# Antibody Fv variants against an AbiEi family antitoxin domain

The starting design is an antibody Fv set against a type IV toxin-antitoxin system AbiEi family antitoxin domain-containing protein from Oscillospiraceae. All complexes are modeled, and all binding outcomes are predictions drawn from those models.

Target: MNVERGLYVQSNAWEDDFYLLQQKYGRGIYSHDTALYLLGYSDRTPARYTMTFPKGYNAPSLKQEDLIVKRVILENYNFGIIKIQSPSGNPICVYDLERTLCDILRGSGSDIQIVGAAMKRYAASKDKDIHKLMQYAEQLRVKPKVLRYMEILL

Starting design: VH: EVQLLESGPELVRLGASVKVSCKASGYTFTDYSMYWVKQSHGKSLEWIGYIDPEYGTTSYNQKFKGKATLTVDKSSSTAFMHLNSLTSEDSAVYYCARIEFGGPFYEEKFYWGQGTSVTVSS VL: DIVMTQAAPSVPVTPGESVSISCRSSKSFGENQIFRDLYWFLQRPGQSPQLLIYRVSNRASGVPDRFSGSGSGTAFTLRISKVEAEDVGVYYCMQSLGTPLTFGGGTKLDVK

Predicted structure:
């Protein structure tokens, strides 16, 4: 086995920030801009990772992490979770695309350019599920915001 | 020390309403959802619903929609459950509870009120 | 709704013996320990429920090490080694994997 293949594969597996951070904070689900990146819907590597936790998650060391932390009620935590492979090939949990599109519209929201690009790519996708998107938008109370994008792009 | 202190026993008439209180202390009230649980005599526990005190957001077990209404008073760190149109099936002990979630390295905890007995008489 | 089933409503036991209490879920909990939100509670006569075990196998603070939890998929077990008189009560399993949260029907530990 040459050095390029064997050495880097072993090193990357043990230094996978996405995998290790989620192991430490086991109820954190990658969301928002981080989920867009992990799902291939954003070209920008996030400067800080975003994780969503259930309301009442207690991890004292979490305040010391360089994370964007979101907290939601359990009903809004429990849907849209999928398993994917991290860039280094380890299993991680992330919110699915339709949930992520709703998340980036909540509150002050993500950067308008990131949201617009993600929505445009989604509208052109063959794999889009508008029914699922609208169900999630209703649950997360962002339905009017999602409809404005869909009216323009579809 | 986290404590949940519920209101005292209630004896109420058929068709009336009752309001159970749960006063929280020892933590930041708005950081945790408050859960409500019913236990009829000799039966298991049933989740009624919960309220996020920060925003007033509620989630109800479908079985209790229209029967139970959950509210909070932030200034007194108190959660309330209102039961309407009482029938004999509403006679039970009612608990408030706070859930503290954790991960692999952090303990999970459940804090319970002492329970409020509600007896519906004809 | 996720249905939690405790098939035995009562389990007789002699002090000093070991006992197992079973709980079965209508939905599989999967392989990830982090999403295995199965809990065990003890309710002693006249008391509020007390957490014994969280996330299948972790003992809550103050719970003696004679209590242990195990299981995967849809089948879970609470084991009590060397039962003591203070262990009398009703044992409930609970899930917080889905909403609504649901409890098993309870298993009374009948110490004789």
């Amino acid at each position: 086995m040459n050095v390029e293949r064997g050495l880097y594969v072993q090193s990357n597996a043990w230094e996978d920030d996405f995998y290790l951070l989620q192991q430490k904070y086991g109820r954190g689900i990658y969301s928002h801009d981080t989920a867009l990146y992990l799902l291939g819907y954003s070209d920008r590597t996030p400067a800080r990772y975003t994780m969503t936790f259930p309301k009442g998650y207690n991890a004292p060391s979490l305040k010391q992490e360089d994370l964007i932390v979101k907290r939601v009620i359990l009903e809004n935590y429990n849907f849209g979770i999928i398993k994917i492979q991290s860039p280094s090939g380890n299993p991680i949990c992330v919110y699915d695309l339709e949930r992520t599109l709703c998340d980036i519209l909540r509150g002050s929201g993500s950067d308008i350019q990131i949201v617009g690009a993600a929505m445009k790519r989604y509208a052109a996708s063959k794999d889009k599920d508008i029914h699922k998107l609208m169900q999630y938008a209703e649950q997360l109370r962002v339905k009017p915001k999602v409809l404005r994008y869909m009216e323009i792009l579809l | 020390e986290v404590q949940l202190l519920e209101s005292g026993p209630e004896l109420v008439r058929l068709g009336a309403s009752v309001k159970v209180s749960c006063k929280a202390s020892g933590y930041t009230f708005t950081d945790y959802s408050m859960y409500w649980v019913k236990q009829s005599h000799g039966k298991s526990l049933e989740w009624i619903g919960y309220i996020d005190p920060e925003y007033g957001t509620t989630s109800y077990n479908q079985k209790f929609k229209g029967k139970a209404t959950l509210t909070v008073d932030k200034s007194s760190s108190t959660a309330f459950m209102h039961l309407n149109s009482l029938t004999s099936e509403d006679s039970a002990v009612y608990y408030c509870a706070r859930i503290e979630f954790g991960g692999p390295f952090y303990e999970e905890k459940f804090y319970w009120g002492q329970g409020t007995s509600v007896t519906v008489s004809s | 709704d996720i249905v939690m089933t405790q098939a035995a409503p009562s389990v007789p036991v002699t002090p000093g013996e070991s006992v197992s209490i079973s709980c079965r879920s209508s939905k599989s909990f999967g392989e990830n320990q982090i999403f295995r939100d199965l809990y065990w509670f003890l309710q002693r006569p006249g008391q509020s429920p007390q957490l014994l075990i969280y996330r299948v196998s972790n003992r809550a603070s103050g719970v003696p090490d004679r209590f242990s939890g195990s299981g995967s998929g849809t089948a879970f077990t609470l084991r009590i080694s060397k039962v003591e008189a203070e262990d009398v009560g009703v044992y409930y399993c609970m899930q917080s994997l889905g909403t609504p949260l649901t409890f098993g029907g309870g298993t009374k530990l009948d110490v004789k």

Numbering is sequential along each chain. CDR-H3 lies across target Lys24 to Arg27 and Pro54 to Ser61, while CDR-H2 meets target Lys55, Ile73 and Glu75. VH Glu108 and VL Asp37 form salt bridges with target Arg27. Each variant is compared with the parent sequence, the best design up to that point.

## VH D52F and VL T99S

VH Asp52 packs against target Ile73 and forms a salt bridge with Lys55; VL Thr99 grazes target Glu75 and Asn78. The variant underperforms badly in silico, with no reliable pose. Replacing a paired charge with a bulky ring is the likelier cause, though neither swap is isolated.

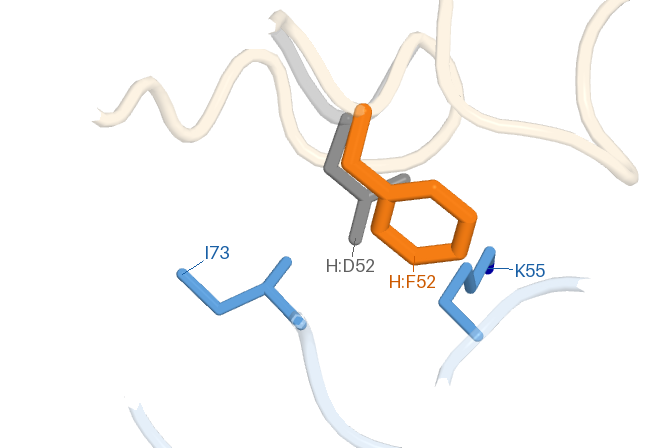
VH D52F on the parent's pose, with the old side chain gray, the new one orange and target Lys55 and Ile73 blue. Dashes in these pictures mark polar contacts in a single prediction; the text follows the consensus of the predictions, so the two can differ.

## VH E108L and VL F35Y

VH Glu108 pairs with target Arg27, and VL Phe35 rests on target Ile29. By the model, this variant is far less likely to bind, and its placement is uncertain. Leucine cannot offset the arginine's charge, and tyrosine's hydroxyl may suit the nonpolar contact poorly.

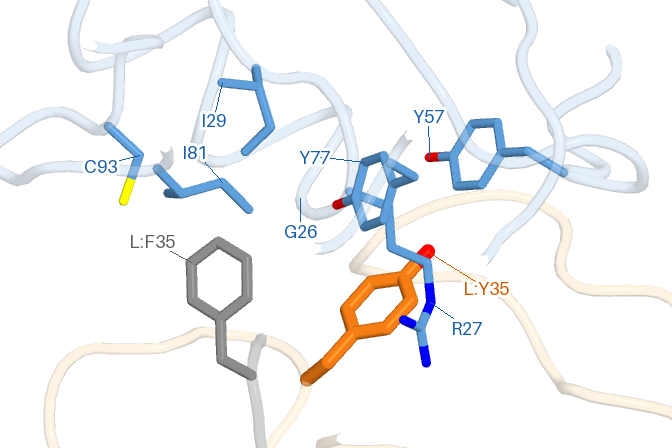
VL F35Y on the parent's pose, near target Arg27 and Ile29.

## VH D31N and VL I34W

VH Asp31 only brushes target Lys55 and Gly56, while VL Ile34 lies against target Gly26. The swaps are predicted to destabilize the complex severely. No dependable pose emerges; tryptophan may be too large here, or the lost negative charge may matter.

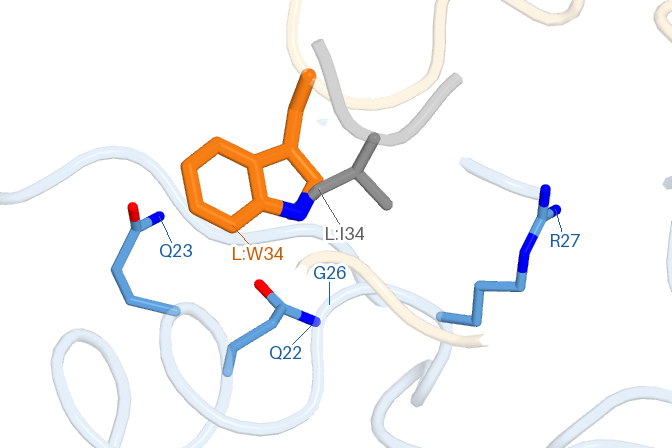
VL I34W on the parent's pose, near target Gln23, Gly26 and Arg27.

## VH S33T and VL S96A

VH Ser33 sits at the margin of target Lys55 and Ile73, and VL Ser96 at that of target Leu74 and Asn78. This variant outperforms in silico and becomes the parent sequence.

VH Thr33 makes no lasting contact and VL Ala96 remains marginal, so their own contacts do not explain the gain. The interface rearranges, however: VL Ile34 now packs against target Ile81, Lys83 and Cys93.

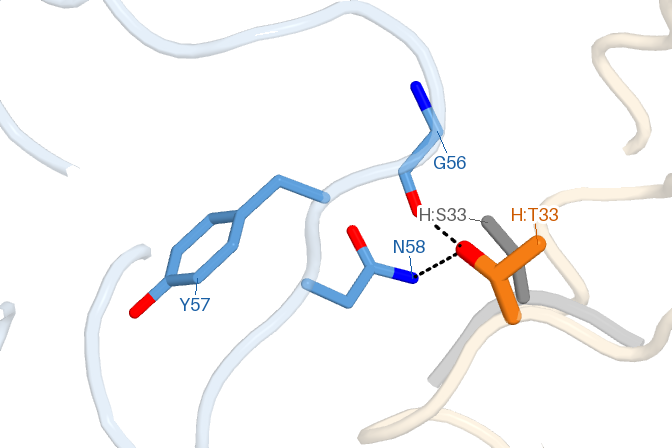
VH S33T near target Gly56, Tyr57 and Asn58, with the old binder laid onto the new pose.

## VH E54D, VH F101W and VL I34V

In the current parent, VH Glu54 has no stable partner, VH Phe101 packs against target Arg27, and VL Ile34 covers target Ile81, Lys83 and Cys93. The model rates the variant more likely to bind, and all three swaps are kept.

VH Asp54 forms a salt bridge with target Lys63, VH Trp101 spans target Arg27 and Tyr57, and VL Val34 retains isoleucine's contacts. VL Glu31 and Leu97 also reach target Asn78. The new charge pair and broader aromatic face may both contribute.

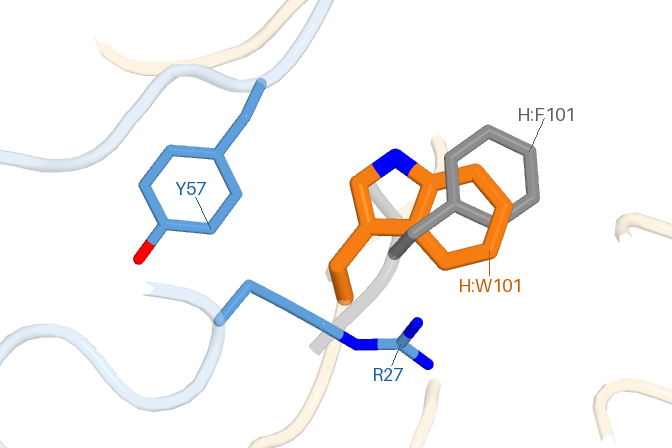
VH F101W with target Arg27 and Tyr57.

## VH D31G, VL G98L and VL T99K

VH Asp31 now packs on target Pro60 and shares a backbone hydrogen bond with Ala59. VL Gly98 skims target Leu74 and Glu75, and the VL Thr99 backbone hydrogen-bonds to that glutamate. A large destabilization is predicted, with no trustworthy pose. Glycine may loosen CDR-H1, while the larger side chains may crowd CDR-L3.

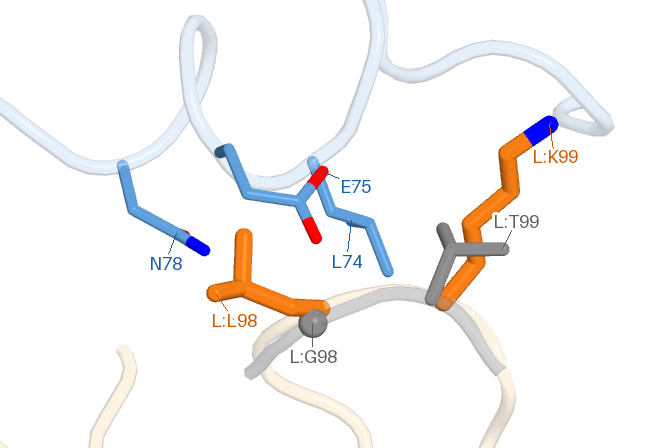
VL T99K and G98L on the parent's pose, near target Leu74, Glu75 and Asn78.

## VH Y50K, VH D54E and VH G102S

VH Tyr50 lies on target Lys55 and Gly56, VH Asp54 pairs with target Lys63, and the VH Gly102 backbone hydrogen-bonds to target Arg27. In silico, the variant underperforms by a wide margin.

The Fv docks differently. VH Lys50 bonds to the backbone of target Asn58, VH Glu54 pairs with target Lys24, and VH Ser102 keeps the Arg27 bond. The new polar contacts apparently cannot replace the aromatic packing and the Lys63 pairing.

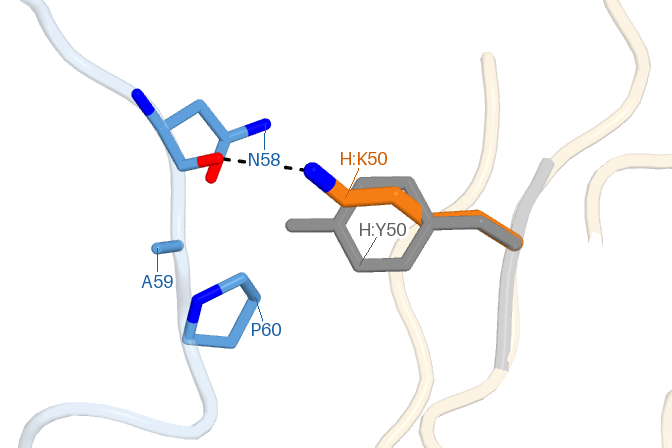
VH Y50K near target Asn58, Ala59 and Pro60, with the old binder laid onto the new pose.

## VH Y32F, VH P53L and VL F35Q

VH Tyr32 packs against target Pro60 and VL Phe35 against target Arg27; VH Pro53 has no regular contact. Binding is much less likely, by the model.

In a different pose, VH Phe32 meets target Gly56, VH Leu53 remains unengaged, and VL Gln35 just reaches target Ile81. Losing the ring beside Arg27, or proline's restraint on CDR-H2, could be responsible.

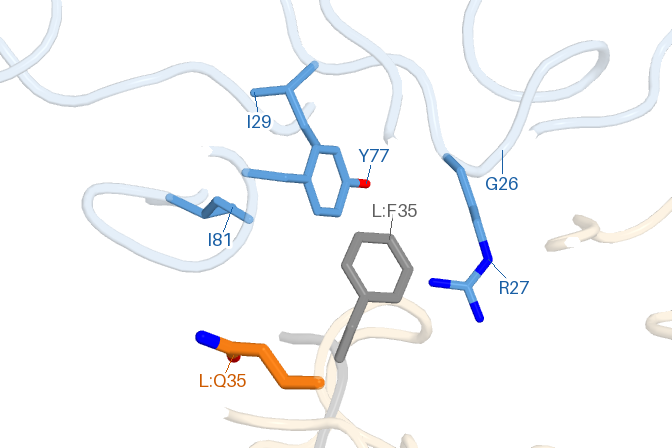
VL F35Q near target Arg27, Ile29 and Ile81.

## VL F35L and VL R55Y

VL Phe35 lies against target Arg27, and VL Arg55 places a like charge close to that residue. Together the swaps are predicted to destabilize the complex strongly.

VL Tyr55 hydrogen-bonds to target Arg27, but the pose shifts and VL Leu35 packs on target Tyr77. VL Glu31 loses target Asn78 and Phe79, and VL Asn32 loses its Asn78 bond. Any relief of repulsion seems outweighed by disruption of CDR-L1.

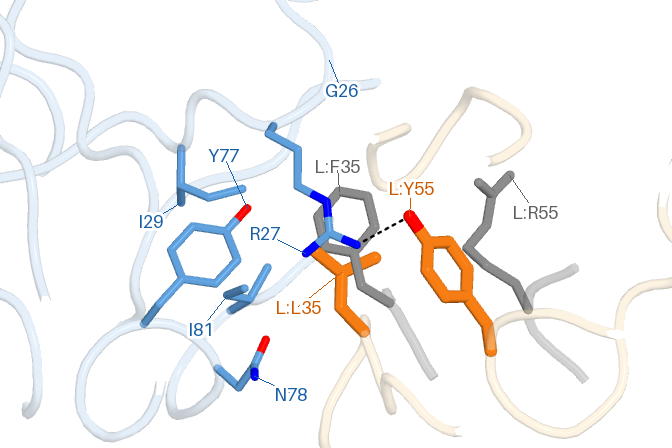
VL F35L and R55Y near target Arg27, Tyr77 and Asn78.

## VH G102P and VH G103R

The VH Gly102 backbone bonds to target Arg27, and VH Gly103 lightly touches target Gly26 and Arg27. This variant greatly underperforms in silico.

VH Pro102 loses the bond, VH Arg103 packs on target Gln23 and Lys24, and the shifted pose again pulls VL Glu31 and Asn32 from their contacts. The glycines probably permit a turn that these replacements distort.

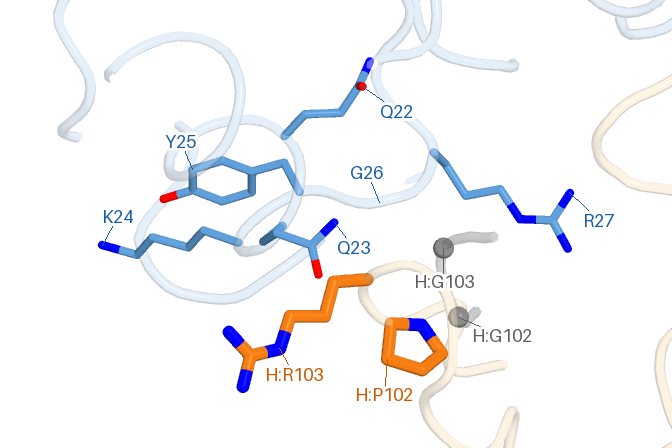
VH G103R and G102P beside target Gln23 to Arg27.

## VH Y106G, VL E31Q and VL D37T

VH Tyr106 grazes target Gln23, VL Glu31 packs against target Asn78 and Phe79, and VL Asp37 pairs with target Arg27. The model finds the variant far less likely to bind.

VH Gly106 and VL Gln31 hold no contacts, and VL Thr37 only brushes target Arg27 and Asn78. The shifted pose adds packing on target Ile81 and Cys93, but VH Asp54 loses its packing on target Lys63. The missing Arg27 salt bridge is a plausible contributor.

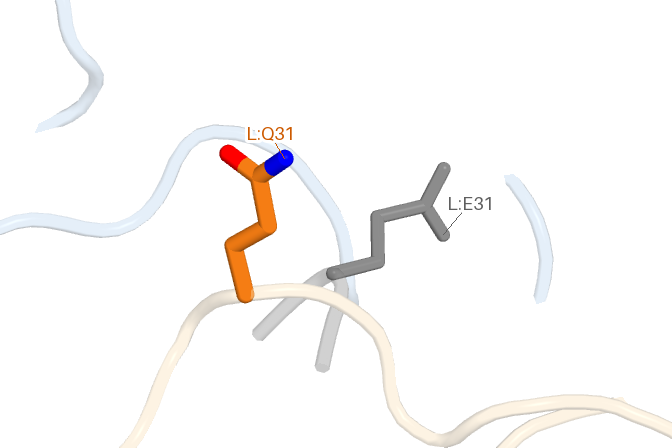
VL E31Q with the old binder laid onto the new pose, and no target residue close enough to draw.

## VH D54W, VH W101I and VL N32Y

VH Asp54 pairs with target Lys63, VH Trp101 covers target Arg27 and Tyr57, and VL Asn32 hydrogen-bonds to target Asn78. The variant underperforms in silico.

VH Trp54 and Ile101 keep the same packing partners, but the salt bridge is gone. VL Tyr32 meets target Lys132, and VL Glu31 and Leu97 lose contacts with target Asn78. Packing alone appears not to replace the polar interactions.

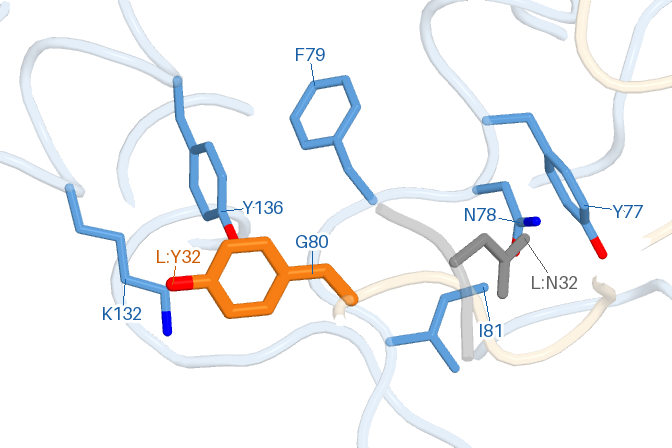
VL N32Y near target Asn78, Phe79 and Lys132.

## VL F35Y and VL T99I

VL Phe35 rests on target Arg27, and the VL Thr99 backbone bonds to target Glu75. These swaps are predicted to destabilize the complex.

The pose changes, with VL Tyr35 on target Gly26 and Arg27, and VL Ile99 on target Leu74 without the Glu75 bond. Either the added hydroxyl or the larger nonpolar side chain may displace the Fv.

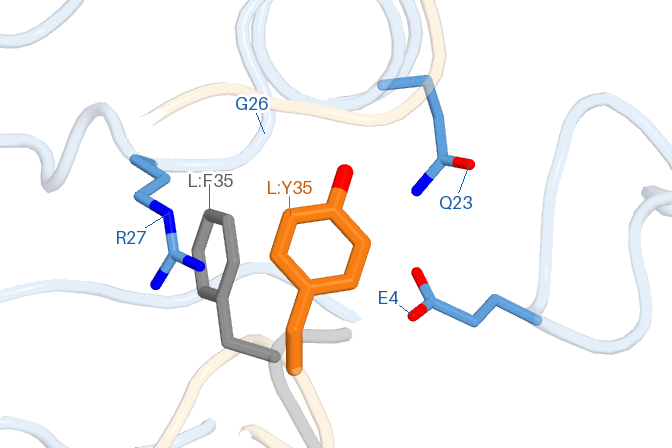
VL F35Y near target Gly26 and Arg27, with the old binder laid onto the new pose.

## VH E108D and VL T99S

VH Glu108 forms a salt bridge with target Arg27, and VL Thr99 bonds through its backbone to target Glu75. By the model, the variant is more likely to bind, and both swaps are retained.

VH Asp108 and VL Ser99 preserve those interactions, so the contacts leave the gain unexplained; a shorter acid may pair with less loss of flexibility. The result also suggests that D52F drove the earlier loss involving T99S, although the parents differ.

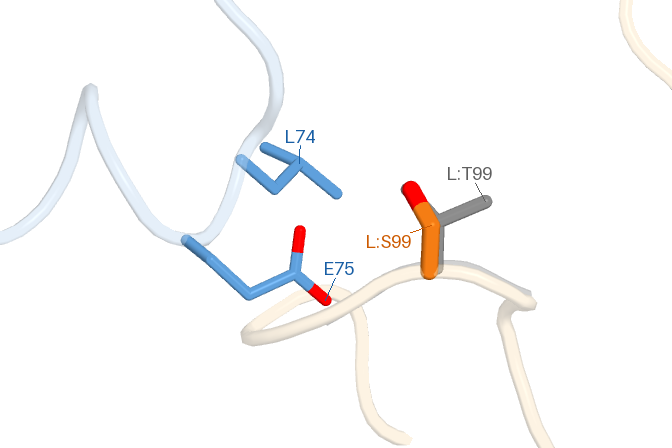
VL T99S with target Leu74 and Glu75.

## What the predictions favor

The best design carries VH S33T, E54D, F101W and E108D with VL I34V, S96A and T99S. It far outperforms the start in silico, with a confidently modeled interface.

Final design: VH: EVQLLESGPELVRLGASVKVSCKASGYTFTDYTMYWVKQSHGKSLEWIGYIDPDYGTTSYNQKFKGKATLTVDKSSSTAFMHLNSLTSEDSAVYYCARIEWGGPFYEDKFYWGQGTSVTVSS VL: DIVMTQAAPSVPVTPGESVSISCRSSKSFGENQVFRDLYWFLQRPGQSPQLLIYRVSNRASGVPDRFSGSGSGTAFTLRISKVEAEDVGVYYCMQALGSPLTFGGGTKLDVK

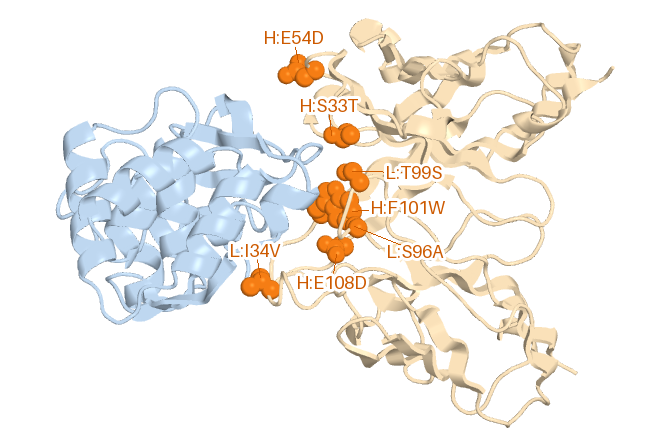
The final complex, with the target pale blue, the binder pale orange and changed side chains as orange spheres.

Because swaps come in groups, preferences at individual positions are inferences. The predictions favor surrounding target Arg27 with acids at VH 108 and VL 37, tryptophan at VH 101, phenylalanine at VL 35 and a flexible glycine turn at VH 102 and 103.

On one flank, they favor aspartate at VH 54 for target Lys63, tyrosines at VH 32 and 50 for target Pro60 and Gly56, and short polar side chains at VH 33 and 52, which hydrogen-bond to target Asn58 in the final model. On the other, they favor VL Glu31, Asn32 and Leu97 around target Asn78, a compact nonpolar residue at VL 34 against target Ile81, Lys83 and Cys93, and a small one at VL 99 beside target Glu75.

The changes to avoid are removing paired acids, replacing VL Phe35, and adding bulk to the CDR-H3 turn or the tip of CDR-L3, since every variant with such a change underperforms in silico.